User: Which surface of the target does this minibinder cover? The target is a replication protein from Actinomycetota, or possibly one domain of it.

Target sequence: MFDELLAQEGVEEVLTLRSTFGFMAYHGGGLEEMTEVIAQAAAEKSGASYYGVHQPAGMEWHIPSHKVVREHSDALGAFLDHVDIVITVHGYGRMGLWATLLLGGTNRELAAHVGGHLRSHLPAYEIRTELEEIPKELRGQHPLNPVNLPPRGGVQLELPPRIRGTSPLFWDWEGPELNPHSQALVDALALSALTFEG

Starting binder: SEAAVRLLRAIFRQQDKLYDHFLERGDEEGIARVAMIGKIAFRLPHLALPALRALRRMRRAVMGPDEDDDEDEDEEEQ

Advisor: It covers a surface made mostly of loops. The binder's first helix runs from target Pro123 and Ala124, past Arg162, to Trp98 and Met95. Its second helix meets the target stretch from Pro168 to His181. The binder has 78 residues, so every higher number here belongs to the target. All structures and outcomes are computed predictions, with no assay behind them.

User: What does the variant with Y19T and I31L do?

Advisor: The modelled interaction gets stronger. In the first helix, Tyr19 rests against target Trp98 and Leu169, and the smaller threonine keeps both while adding Pro168. In the second helix, Leu31 only grazes Pro168, where isoleucine packs against it, and binder Phe42 loses target Trp173. Threonine may fit these loops more neatly, but neither substitution is tested alone. Both enter the baseline, the design against which the next variant is compared.

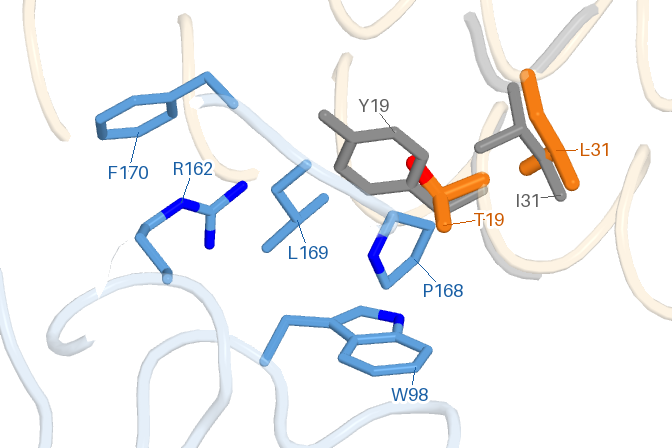
Y19T and I31L near target Trp98, Pro168 and Leu169, with old side chains gray, new ones orange and target residues blue. These views use one predicted model apiece and draw its polar contacts as dashes; the text goes by what most predictions agree on, which may be fewer bonds.

User: What about F12W with D16Y?

Advisor: The pair is predicted to be very harmful. In the baseline's first helix, Phe12 nestles among target Ala99, Ala124, Tyr125, Arg162 and His181, while Asp16 touches Trp98 and forms a salt bridge with Arg162. The variant cannot be placed reliably on the target. Both side chains grow and the negative charge disappears, so crowding or the missing charge pair could be responsible.

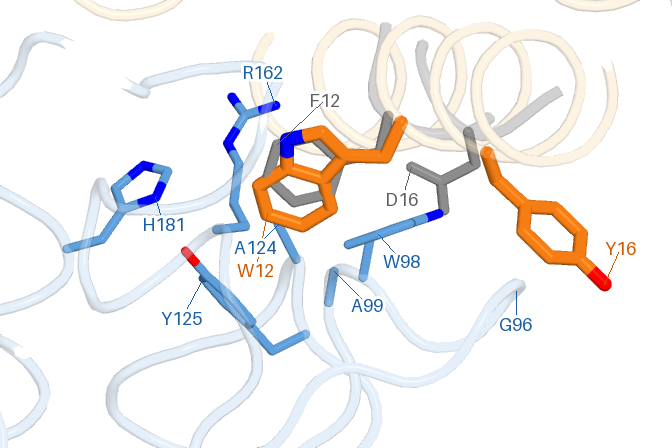
F12W and D16Y with target Trp98, Tyr125, Arg162 and His181.

User: And F12W with E77K?

Advisor: This combination is predicted to be harmless, though no better, so the baseline stays. Trp12 touches the same five target residues as phenylalanine, and position 77, in the binder's tail, has no lasting contact either way. Binder Gln15 loses its hydrogen bond to Arg162, while Phe42 regains Trp173. The larger ring seems tolerable, which casts suspicion on D16Y in the previous variant.

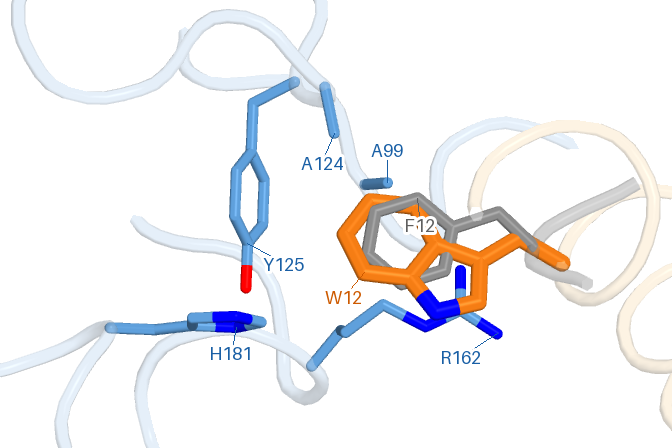
F12W among target Ala99, Ala124, Tyr125, Arg162 and His181.

User: How do D20V and F42S fare?

Advisor: The modelled interaction gets much weaker. Binder Asp20 touches Met95 and hydrogen-bonds to Trp98 and the Gly96 backbone, whereas valine, with no polar side-chain atoms, merely leans on Trp98. In the second helix, Phe42 lies against Phe170, Asn179, Pro180 and His181, a patch that the small serine hardly reaches. The binder shifts, and its Leu23 and Glu24 leave Met95. Either substitution could contribute.

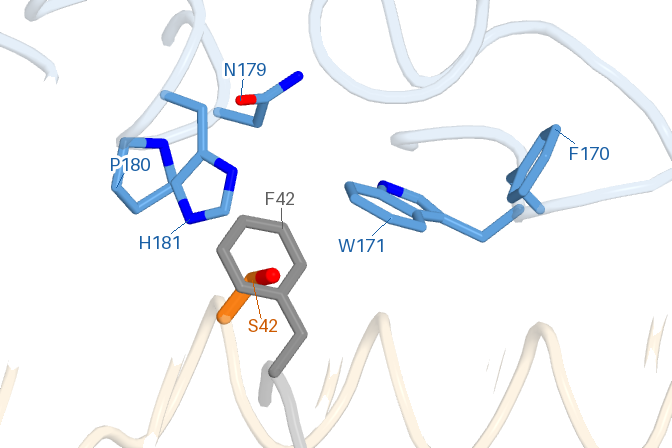
F42S beside target Phe170, Trp171, Asn179, Pro180 and His181.

User: What happens with Q15R and E77D?

Advisor: Predicted binding falls sharply. Gln15, in the first helix, hydrogen-bonds to target Arg162 in the baseline, but the variant has no dependable bound arrangement. Since the tail substitution is conservative and Glu77 has no stable partner, the likelier cause is a longer, positive side chain next to the positive Arg162.

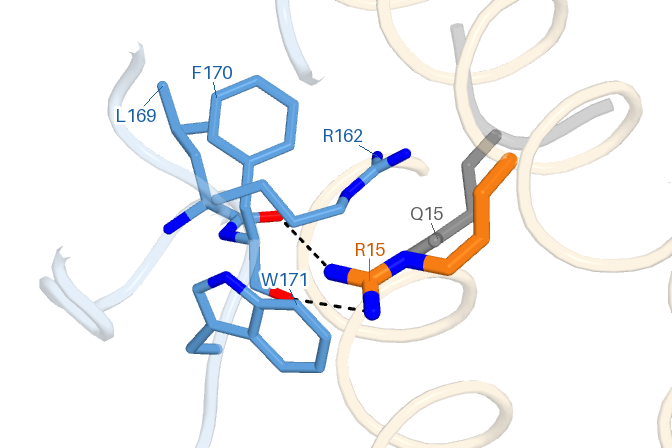
Q15R near target Arg162, Leu169, Phe170 and Trp171.

User: What do K39S and R43N do in the second helix?

Advisor: The modelled interaction is essentially unchanged, and neither is kept. Binder Lys39 forms a salt bridge with target Asp172, while serine just brushes Phe170 and Trp171. Position 43 trades faint contacts with Asp172 and Trp173 for faint ones with Asn179 and Pro180, and Phe42 loses Pro180. This salt bridge appears dispensable, perhaps because water competes for its charges.

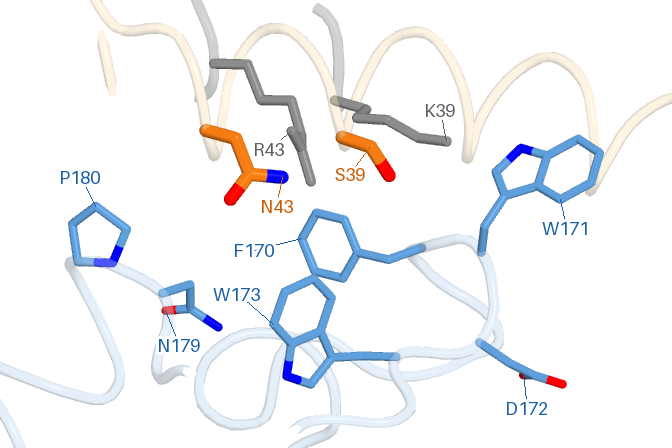
K39S and R43N alongside target Phe170 through Trp173, Asn179 and Pro180.

User: How about F12M with R43Y?

Advisor: The modelled interaction gets weaker. Met12 keeps target Ala124, Tyr125 and Arg162, and its backbone gains a hydrogen bond to Arg162, but it misses Ala99 and His181. Tyr43 settles against Asn179 and Pro180, making closer contact with the target than arginine does. A flexible chain may fill the Phe12 site less well than a ring, although an effect of Tyr43 cannot be excluded.

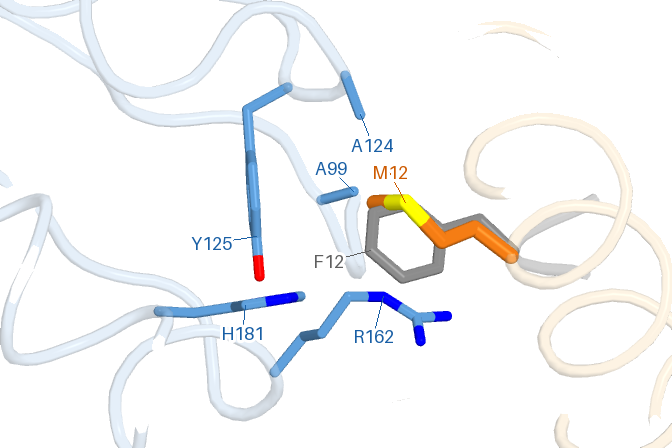
F12M with target Ala99, Ala124, Tyr125, Arg162 and His181.

User: And L23R with E24I?

Advisor: Together they are predicted to be strongly harmful. Near the end of the first helix, Leu23 covers target Met95 and Trp98. Arginine keeps Trp98 but exchanges Met95 for Pro168. Position 24 touches Met95 with either side chain, and farther away binder Val5 loses Ala124. A charged group plausibly suits this greasy patch less well than leucine, but the two substitutions are not separated.

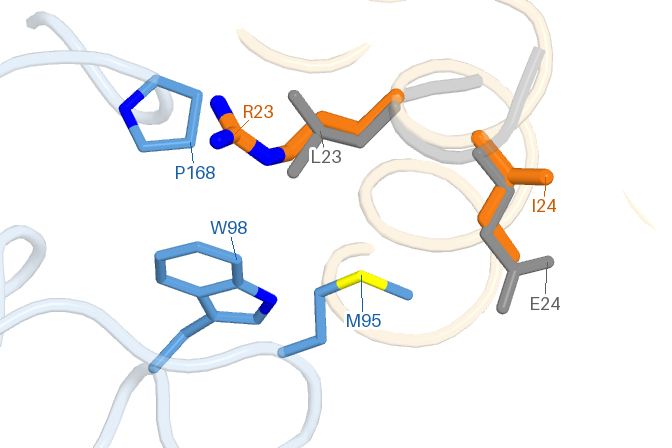
L23R and E24I beside target Met95, Trp98 and Pro168.

User: What comes of F12N and A35K?

Advisor: The computed interaction is far weaker, and no trustworthy pose emerges. Asparagine is small and polar, probably a poor replacement for the Phe12 ring. Binder Ala35, in the second helix, sits against target Leu169 in the baseline, where a long, charged lysine may also fit badly.

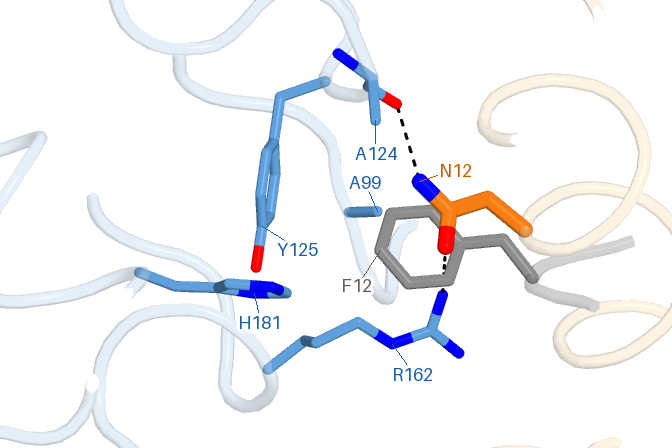
F12N amid target Ala99, Ala124, Tyr125, Arg162 and His181.

User: What if F12M is paired with F42K?

Advisor: The prediction is a large loss of binding. The baseline's two phenylalanines, one on each helix, both touch target His181 and their own neighbouring patches. The variant's placement is too uncertain to describe, but removing both rings and adding a charge presumably costs much of that nonpolar packing.

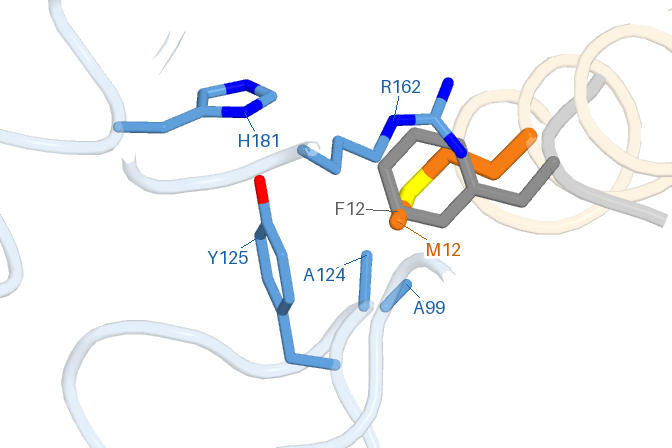
F12M next to target Ala99, Ala124, Tyr125, Arg162 and His181.

User: How does V5F with D72V turn out?

Advisor: The modelled interaction weakens greatly. Val5, early in the first helix, fits against target Pro123 and Ala124, whereas phenylalanine only skims Pro123. Binder Phe12 also loses His181. Position 72, in the fourth helix, has no persistent target contact in either form. The ring may be too bulky at position 5, though D72V could affect the binder itself.

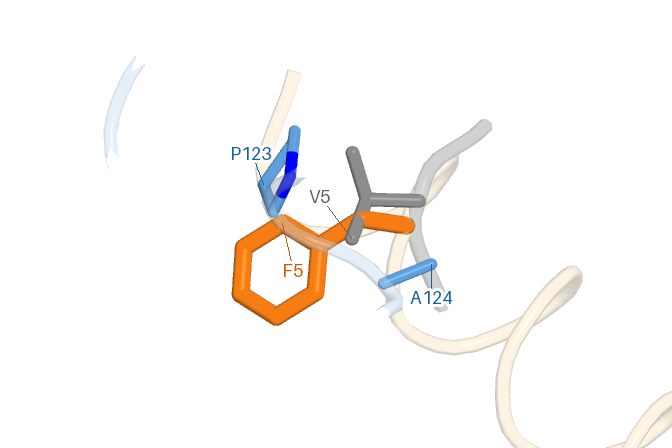
V5F opposite target Pro123 and Ala124.

User: What about T19Y, restoring the tyrosine, with F42K?

Advisor: This variant is predicted to be very harmful. Tyr19 touches the same target residues as threonine: Trp98, Pro168 and Leu169. Lys42 retains Phe170 and Asn179 but gives up Pro180 and His181, and Val5 loses Ala124. Poorer packing at position 42 is a reasonable explanation, but the reversion may contribute too.

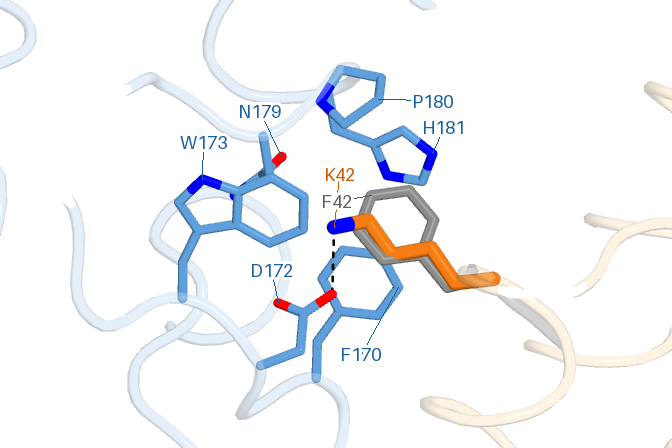
F42K near target Phe170, Asn179, Pro180 and His181.

User: And F42E with E76K?

Advisor: A weaker interaction is predicted. Of the four target partners of Phe42, glutamate keeps only His181, and Val5 again loses Ala124. Position 76, in the fourth helix, makes no regular contact before or after. Variants with either charge at position 42 fare poorly, suggesting that this patch prefers a nonpolar side chain.

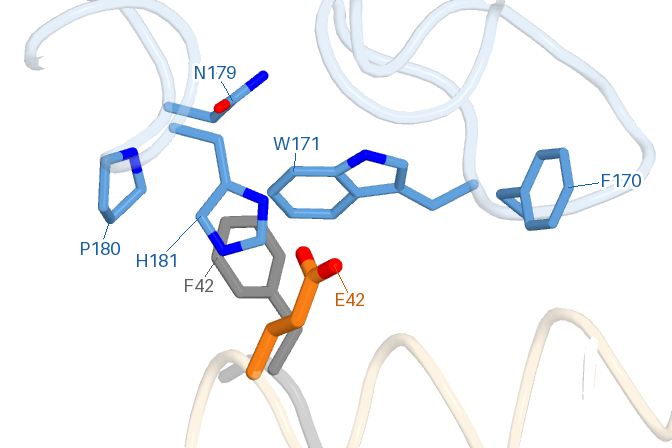
F42E with target Phe170, Trp171, Asn179, Pro180 and His181.

User: What do R9Y and L23W give?

Advisor: They give a much weaker modelled interaction, with no reliable docking position. In the baseline's first helix, Arg9 hydrogen-bonds to the backbone of target Pro123 and touches Ala124, while Leu23 lies on Met95 and Trp98. Tyrosine may be unable to reproduce that bond, and tryptophan may crowd the leucine's site.

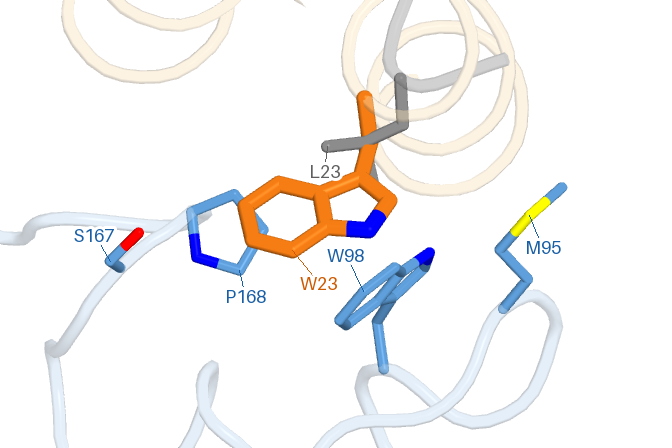
L23W beside target Met95, Trp98, Ser167 and Pro168.

User: How about F42L with E77Q?

Advisor: The pair is predicted to be helpful. Leu42 keeps target Phe170, Asn179, Pro180 and His181 and adds Trp173, which binder Lys39 now touches too. Position 77 still has no settled contact, so leucine is the likelier contributor. It stays hydrophobic, and its branched shape may fit here better than a flat ring. Both substitutions join the baseline.

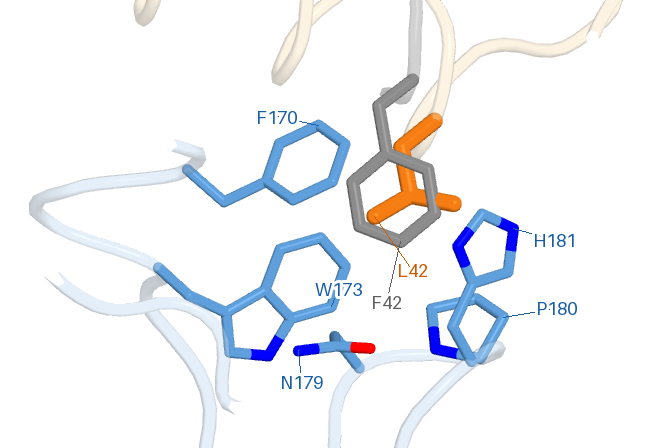
F42L among target Phe170, Trp173, Asn179, Pro180 and His181.

User: On that baseline, what do F12M and R43D do?

Advisor: Predicted binding drops steeply, leaving the variant's contacts uncertain. In this baseline, Arg43 lies against target Trp173 and hydrogen-bonds to the Glu174 backbone. Aspartate is shorter and could be repelled by nearby Asp172 and Glu174, while methionine again removes the ring at position 12.

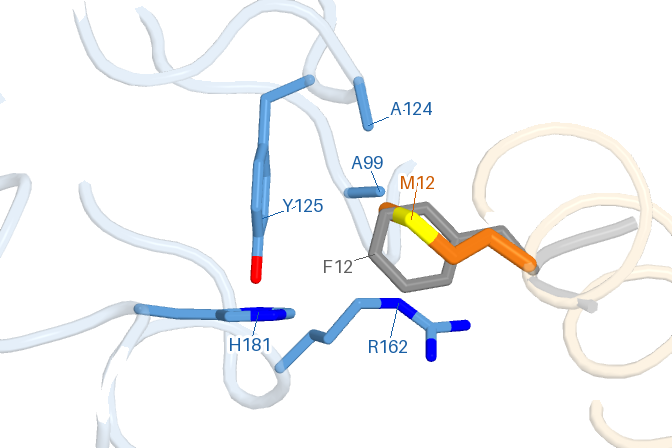
F12M shown with target Ala99, Ala124, Tyr125, Arg162 and His181.

User: And L8P with L31F?

Advisor: These are predicted to be highly harmful, and the complex cannot be modelled with confidence. Baseline Leu8 contacts target Ala124 and His181, whereas Leu31 scarcely reaches Pro168. Proline lacks the backbone hydrogen used in helical bonding, so it may distort the first helix as well as remove packing. The part played by Phe31 is unclear.

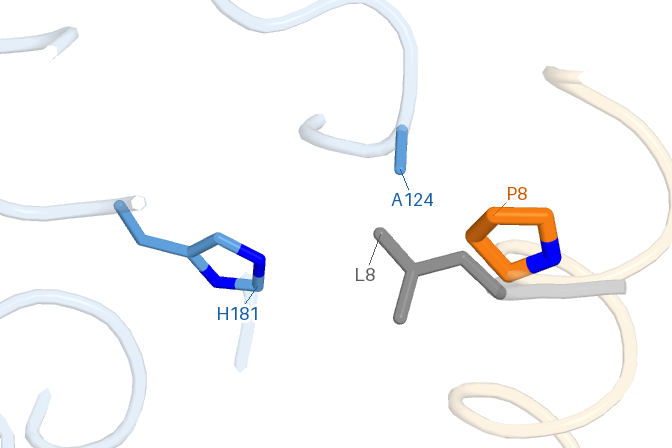
L8P near target Ala124 and His181.

User: What happens with D20W and G38V?

Advisor: The modelled interaction gets far weaker. Trp20 lies against target Gly93, Arg94 and Met95 but lacks the aspartate's hydrogen bond to Trp98. In the second helix, Gly38 grazes Phe170, while valine grazes Arg162 and Asp172. Binder Asp16 gains a hydrogen bond to the Gly96 backbone but loses its Arg162 salt bridge, and Leu8 and Phe12 both lose His181. The added bulk seems to disturb the centre of the interface.

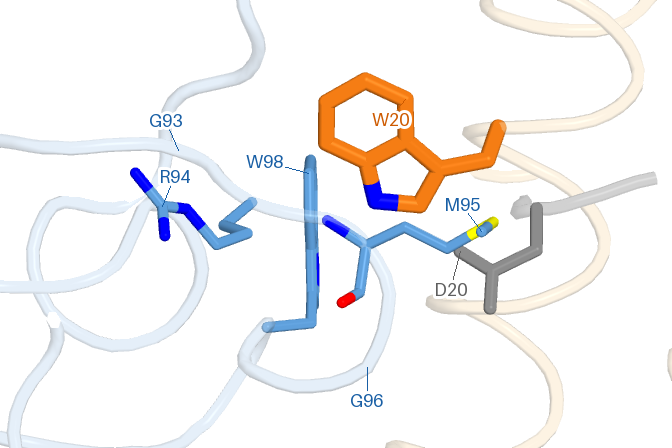
D20W alongside target Gly93, Arg94, Met95, Gly96 and Trp98.

User: Which design is best overall?

Advisor: It is the one carrying Y19T, I31L, F42L and E77Q. It is predicted to bind more strongly than the start, and its interface is modelled with confidence.

Final binder: SEAAVRLLRAIFRQQDKLTDHFLERGDEEGLARVAMIGKIALRLPHLALPALRALRRMRRAVMGPDEDDDEDEDEEQQ

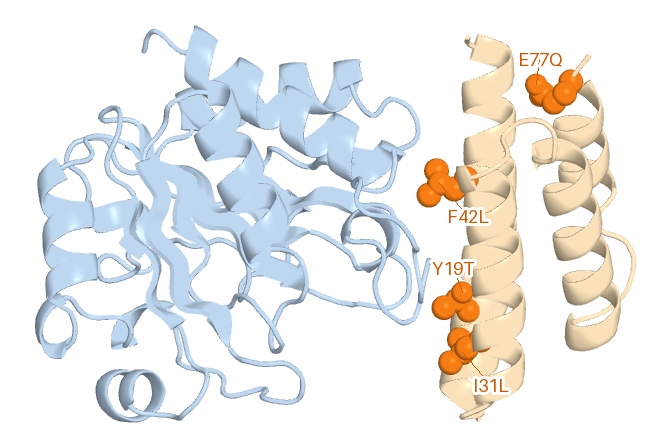
The whole final complex, with the target pale blue, the binder pale orange and side chains that differ from the start as orange spheres.

User: What does this target want from a binder?

Advisor: The predictions favor two hydrophobic anchors: an aromatic ring at binder position 12, near target Tyr125 and Arg162, and leucine at 42, against Phe170, Trp173 and Asn179 through His181. Around them, the favored design uses modest side chains: Val5 and Leu8 by Ala124, and Thr19 and Leu23 by Trp98. It also keeps polar links from Arg9 to the Pro123 backbone, Gln15 and Asp16 to Arg162, and Asp20 to Trp98. Positions 39 and 43 appear to accept small, neutral polar residues, at least alongside Phe42.

Because substitutions come in pairs, preferences at single positions remain inferences. With that caution, the predictions favor avoiding methionine or asparagine at 12, serine or a charge at 42, arginine at 15 or 23, proline in the first helix, and bulky rings at 5, 16 or 20.